# Tuning a nanobody against a cupin domain protein

A tryptophan sat on a loop at this binding site, alongside strands that mixed acidic and hydrophobic side chains. The target was a cupin domain-containing protein from Acidobacteriota, and the binder was a nanobody. All structures and binding effects described here were inferred by computation, not observed in experiments.

Target sequence: MKFTLEEFLAKLPSPADEKWKGGVWDVEALRKKNVSLVFFAPRGTDYQTFHDEDEFYFIIRGWGELTIDDKTFSCETGDAFFVPAKVSHHFENFTDDFATWAIFF

Starting nanobody: QVQLQESGGGLVQAGGSLRLSCAASERTSNTGPMGWFRQGPGKEREFAAAISWFGTTTYYADSVKGRFTISRDNDKNTVYLQMNSLKPDDTAVYYCAAIRSRFASDPVDENYYDYWGQGTQVTVSS

The two are predicted to dock like this:
Amino acid sequence: MKFTLEEFLAKLPSPADEKWKGGVWDVEALRKKNVSLVFFAPRGTDYQTFHDEDEFYFIIRGWGELTIDDKTFSCETGDAFFVPAKVSHHFENFTDDFATWAIFF
Amino acid sequence: QVQLQESGGGLVQAGGSLRLSCAASERTSNTGPMGWFRQGPGKEREFAAAISWFGTTTYYADSVKGRFTISRDNDKNTVYLQMNSLKPDDTAVYYCAAIRSRFASDPVDENYYDYWGQGTQVTVSS
């Protein structure tokens, strides 16, 4: 099974609504038992707080910054990040083409 | 669009059990928690239970802890609420709800829930 950047960018965004005025810029590619692969390509503002799963991010296009708790890291294409469960984080100052694969477990 | 359909409500005597089901119409647009909220006669809607996307983390209101169990089957996009030791105070319309994205989520806060079912009536007689 192959998942491409072009295929998943074409799926986004999901339609806007009152809460998500710019639409939703994530979509799940695969879900197996306790593992989820999600394509996440934030646009504008990343409103993330935290979630209940451990997470890897793999930066696949563009560059920006990732704040994990109280530390801010630069992120570039090819970088990987681990975010422990329930730790607050968000991307910011990212390019218009920014894209990631996220793995939740 | 995700559509949520509750089932399993009904009339039961105090001390009895019911199992509610909530089926979501679409898997790929629901990456967030799902939960149950309830509204009793003359009361505001309140949180009852929620479960994370993987089913590994569960949340319960104090009023239902130890009596209700939430579970989910992600292959079927379905969430279940097992309600045991039911009391007359559990009488309510029970609403299934889903958060659209785990990237903006608080499982116990109804304002984070994007999709809502029509509700199913649970009536517990004395």

Residues are numbered sequentially along each chain, not by an antibody scheme. Each candidate was compared with the baseline, the best design up to that point.

1. S101A+D114N changed the binder's CDR3, where Ser101 touched the target's Trp20 and hydrogen-bonded to Asp26, and Asp114 formed a salt bridge with Lys19. In this variant, the predicted bond with the target was weaker than in the baseline. No reliable pose emerged, perhaps because a hydroxyl and a charge were removed together.

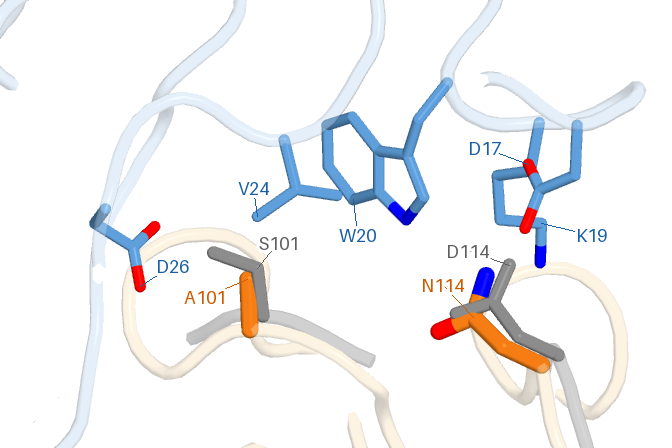
S101A+D114N near target Lys19, Trp20 and Asp26, with old side chains gray, new ones orange and target residues blue. Throughout, dashed lines are the polar contacts of just the one model drawn; the text follows the consensus of the predictions, so the two can differ.

2. R27V+R100Y replaced CDR1's Arg27, near the target's like-charged Arg31, and CDR3's Arg100, which paired with Asp17, hydrogen-bonded to Pro15's backbone and touched Val24. Relative to the baseline, it was predicted to bind worse. Its placement was uncertain, and losing the salt bridge may have outweighed any relief from repulsion.

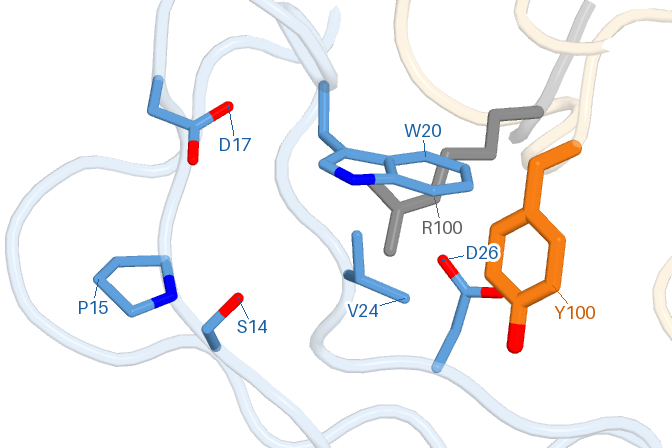
R100Y beside target Pro15, Asp17 and Val24.

3. Y59W+D114Y altered CDR2's Tyr59, hydrogen-bonded to target Asp52, and the binder's Asp114, which lay near Asp17 while pairing with Lys19. For binding, the pair was predicted to be inconsequential, so the baseline stayed. Trp59 made no lasting contact and Tyr114 leaned on Asp17. New hydrogen bonds from binder Ser52 and Thr56 to Asp52 may have compensated.

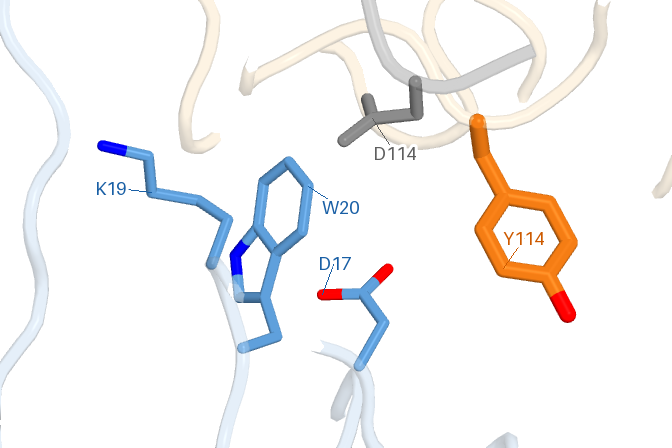
D114Y beside target Asp17, Lys19 and Trp20.

4. R100M+S101M replaced the binder's partners for target Asp17 and Asp26. The variant's modelled bond with the target was weaker than the baseline's. It found no dependable pose, plausibly because methionine offers those carboxylates neither a positive charge nor a hydrogen-bond donor.

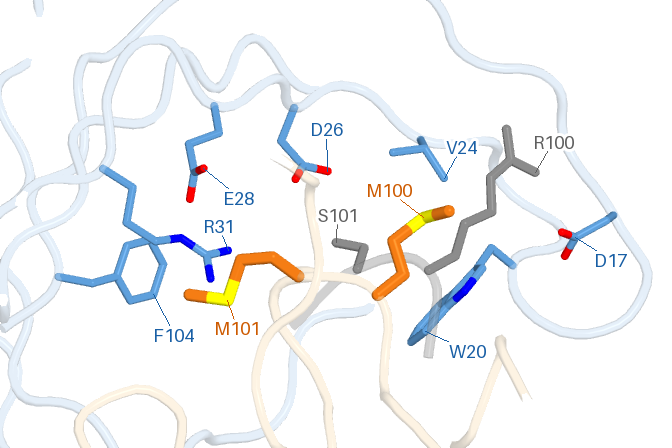
R100M+S101M near target Asp17, Trp20 and Asp26.

5. R100L+Y112L changed the binder's Arg100, paired with target Asp17, and CDR3's Tyr112, whose backbone hydrogen-bonded to Lys19. Compared with the baseline, it was expected to bind worse, and its position was unresolved. Leucine can keep a backbone bond but not a salt bridge, making Arg100 the likelier loss.

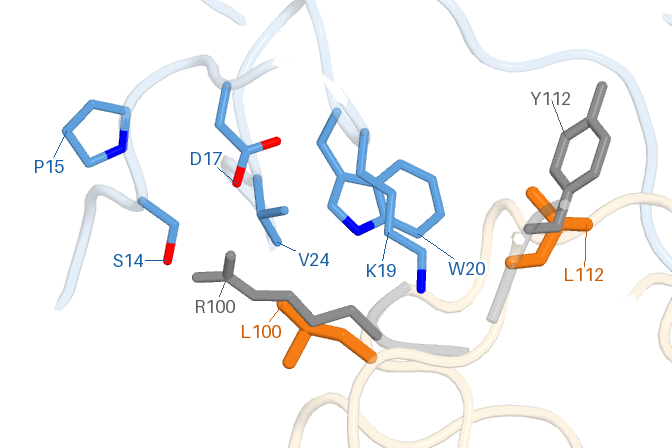
R100L+Y112L near target Asp17, Lys19 and Trp20.

6. F103L+A104P altered the middle of CDR3. Phe103 nestled among the target's Asp26, Val38, Phe40, Gln48, Tyr57 and Phe104, while Ala104 touched Trp20. The computed effect on binding was harmful, with no trustworthy pose. Leucine may have underfilled this aromatic-rich pocket, or proline may have distorted the loop.

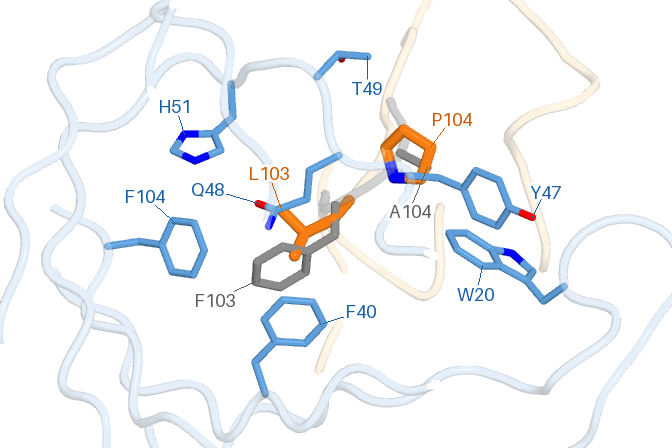
F103L+A104P near target Trp20, Phe40, Gln48 and Phe104.

7. N30D+S101P changed CDR1's Asn30, which had no steady contact, and the binder's Ser101, hydrogen-bonded to target Asp26. Here the predicted bond was weaker than in the baseline, and the pose was doubtful. Proline lacks serine's hydroxyl, and the added aspartate might have been repelled by target Asp26 and Glu28.

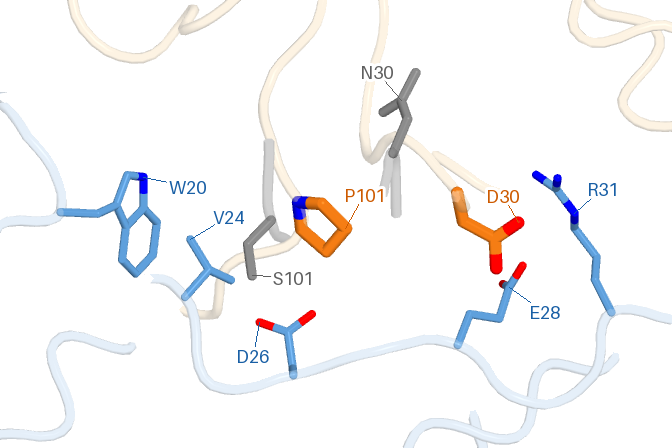
N30D+S101P laid onto the baseline's pose, near target Trp20, Asp26 and Glu28.

8. R102L+Y112W replaced CDR3's Arg102, which paired with target Glu28 and touched Phe104, and Tyr112, backbone-bonded to Lys19. This candidate was predicted to bind better and became the baseline. Leu102 lay against target Asp26, Glu28 and Val38, its backbone hydrogen-bonding to Asp26, while Trp112 met Trp20 and Tyr47. Binder Asn30 also gained a bond to Asp26's backbone. Closer packing apparently outweighed the lost salt bridge, though neither substitution was tested alone.

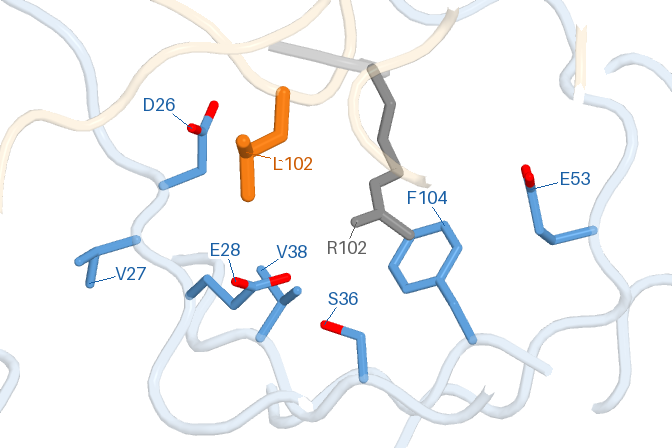
R102L among target Asp26, Glu28, Val38 and Phe104.

9. F54E+W112Y changed CDR2's Phe54, seated against target Asn34, Val35, Ser36, Glu53 and Phe104, and reverted Trp112, which touched Trp20 and Tyr47. For binding, this was predicted to be very harmful, and no credible pose remained. The starting design had tolerated Tyr112, so suspicion fell on placing a negative charge in a partly hydrophobic patch beside Glu53.

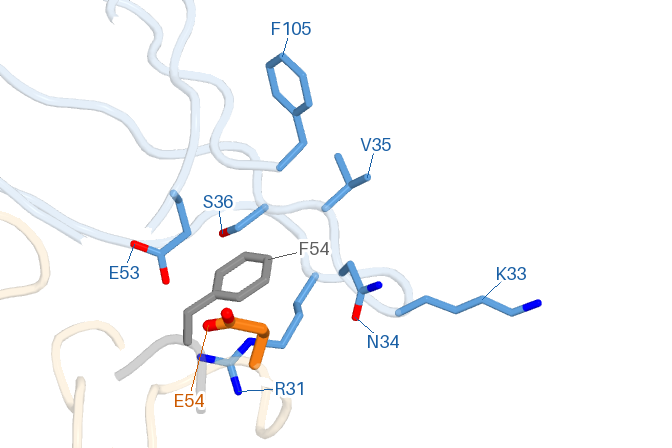
F54E near target Asn34, Val35, Ser36 and Glu53.

10. S101T+Y113H modified the binder's Ser101, in contact with target Trp20 and Asp26, and CDR3's Tyr113, which grazed Lys19. The variant's expected bond was weaker than the baseline's. Both new residues kept the old contacts, so these did not explain the result. Elsewhere, binder Trp53 lost touch with Glu28 and Val38 and gave up its backbone bond to Arg31, although other CDR2 residues gained contacts.

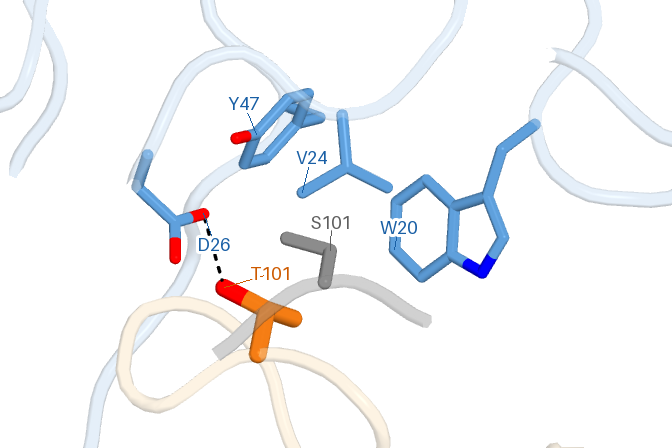
S101T beside target Trp20, Val24 and Asp26.

11. F54W+F103V enlarged the binder's Phe54, next to target Val35 and Glu53, and shrank Phe103, next to Val38 and Phe40. Relative to the baseline, it was predicted to bind worse. Trp54 lost Val35 and a backbone bond to Arg31, and Val103 no longer reached Val38. One side chain may have been too bulky, the other too short, or both.

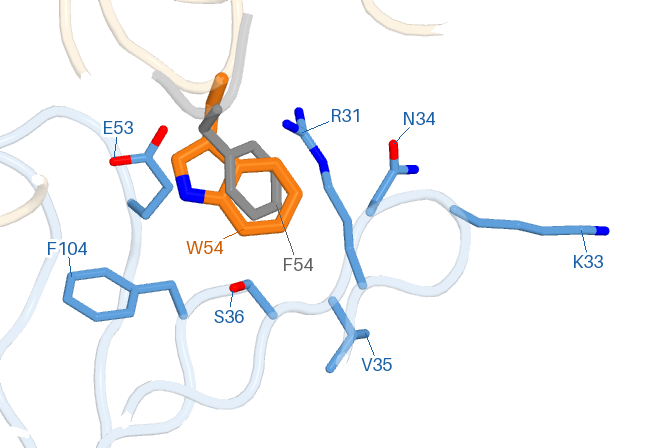
F54W near target Arg31, Asn34, Glu53 and Phe104.

12. W53L+F54L replaced neighboring CDR2 aromatics. Trp53 touched target Glu28, Arg31, Ser36, Val38 and Phe104, and Phe54 lay against Asn34 through Ser36, Glu53 and Phe104. The pair was predicted to benefit binding and was carried forward. Leu53 kept Arg31 and Phe104, while Leu54 added Phe105 and a backbone bond to Glu53. Binder Ser52 also bonded to Glu53, and Thr31 to Arg31. Smaller hydrophobic side chains may have let the loop seat better.

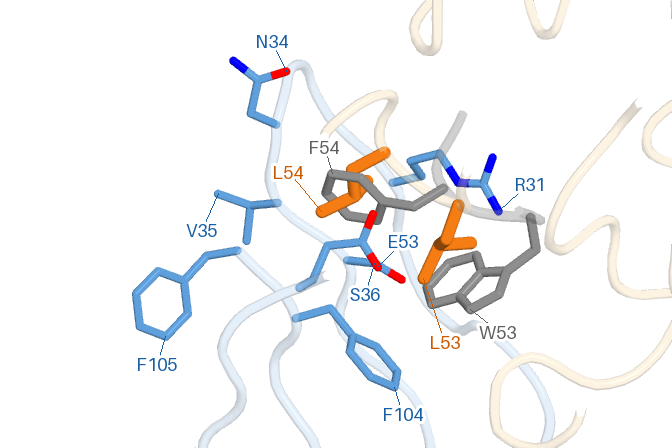
W53L+F54L among target Arg31, Val35, Glu53, Phe104 and Phe105.

13. A104V+S105N changed CDR3's Ala104, touching target Trp20 and Tyr47, and Ser105, whose backbone bonded to Thr49. In this variant, the modelled bond was stronger, and it became the baseline. Val104 touched only Trp20, while Asn105 kept the Thr49 bond, met Phe50 and hydrogen-bonded to Asp52. The longer amide's reach offered a plausible explanation, though valine may have contributed.

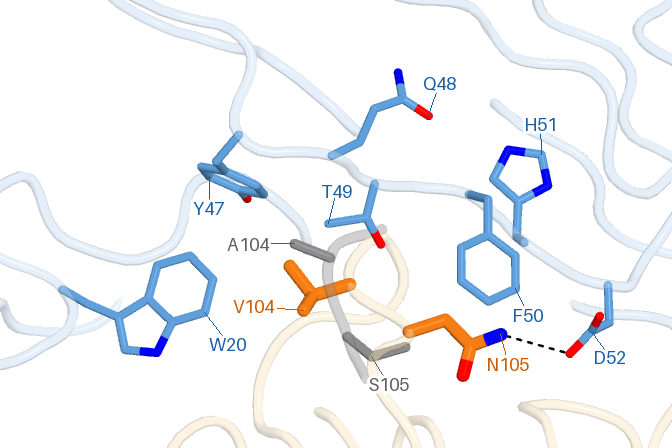
A104V+S105N near target Trp20, Thr49, Phe50 and Asp52.

14. P107G+W112A trimmed CDR3's Pro107, which brushed target Phe50, and Trp112, by then contacting only Lys19 through its backbone. It was expected to bind about as well as the baseline and was not kept. Gly107 had no steady contact, but Ala112 preserved the backbone bond, suggesting that the large ring was dispensable at this stage.

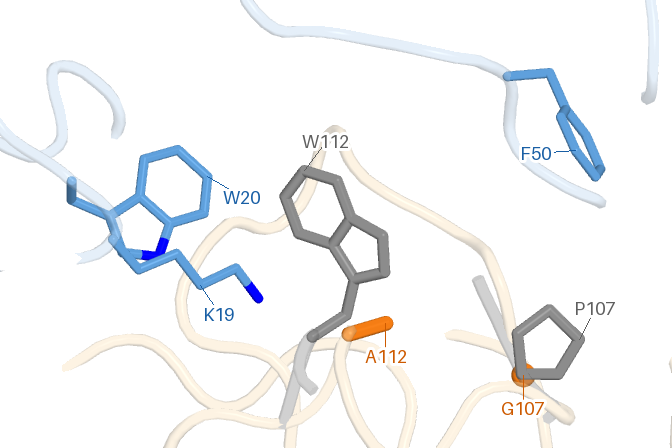
P107G+W112A near target Lys19, Trp20 and Phe50.

15. N111R+W112A changed adjacent CDR3 residues whose backbones bonded to target Lys19. The computed effect on binding was negligible, and the baseline stood. Ala112 kept its bond, Arg111 only skimmed Lys19, and binder Tyr113 lost its bond there. This stretch seemed to tolerate rearrangement.

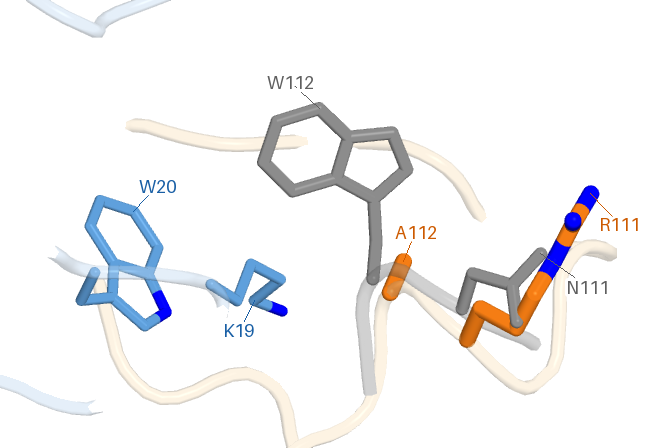
N111R+W112A beside target Lys19 and Trp20.

16. N30Y+R100Y replaced the binder's Asn30, now hydrogen-bonded to target Asp26 and Glu28's backbone, and Arg100, still engaging Pro15, Asp17, Trp20 and Val24. The predicted bond was far weaker than the baseline's. Tyr30 scarcely reached Glu28, Tyr100 contacted Ser14 and Val24 without a salt bridge, and binder Phe103 lost Val38 and a backbone bond to Thr49. Losing both polar anchors may have unsettled the pocket.

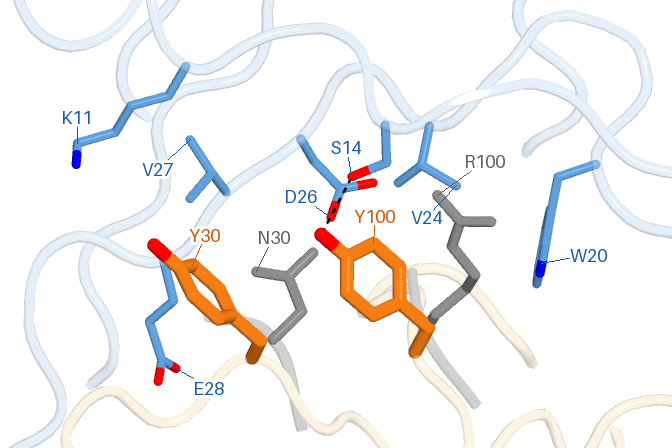
N30Y+R100Y near target Ser14, Val24, Asp26 and Glu28.

17. T31L+N111R changed CDR1's Thr31 and CDR3's Asn111, backbone-bonded to target Arg31 and Lys19 respectively. Relative to the baseline, it was predicted to bind about the same and was not adopted. Both bonds survived, as might be expected for main-chain contacts.

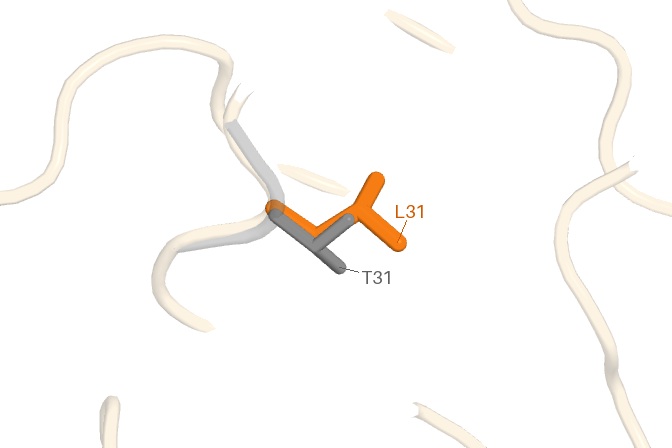
T31L, with no target residue close enough to be drawn.

The best design was candidate 13, which combined W53L+F54L+R102L+A104V+S105N+Y112W. It was predicted to bind far better than the start, with a confidently modelled interface.

Final nanobody: QVQLQESGGGLVQAGGSLRLSCAASERTSNTGPMGWFRQGPGKEREFAAAISLLGTTTYYADSVKGRFTISRDNDKNTVYLQMNSLKPDDTAVYYCAAIRSLFVNDPVDENWYDYWGQGTQVTVSS

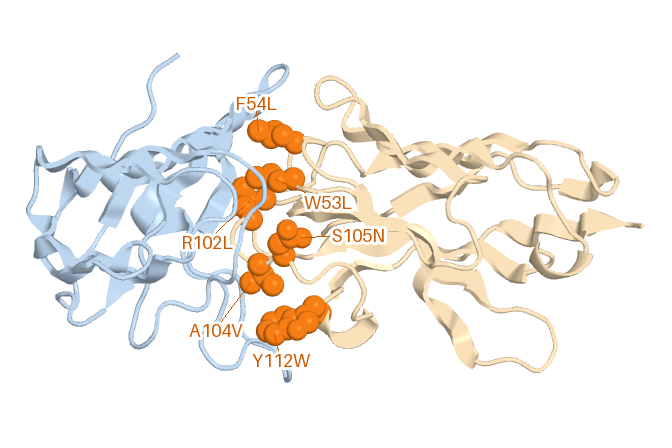
The final complex, with the target pale blue, the binder pale orange and side chains that differ from the start as orange spheres.

The predictions favored a hydrophobic center flanked by polar anchors, although paired substitutions left each residue's share uncertain. At the center, they favored binder Phe103 in the pocket around target Val38, Phe40, Tyr57 and Phe104, with Leu102 beside Val38 and Leu53 and Leu54 against Phe104. Around it, they favored a positive Arg100 for target Asp17, a small hydroxyl-bearing Ser101 and the amide of Asn30 for Asp26, and Asn105 for Asp52, with Val104 against Trp20. Binder positions 31, 107, 111 and 112 looked permissive in the improved design. The changes to avoid, by these predictions, were replacing Arg100 or Ser101, shrinking Phe103, putting glutamate or tryptophan at 54, aspartate or tyrosine at 30, or proline at 104.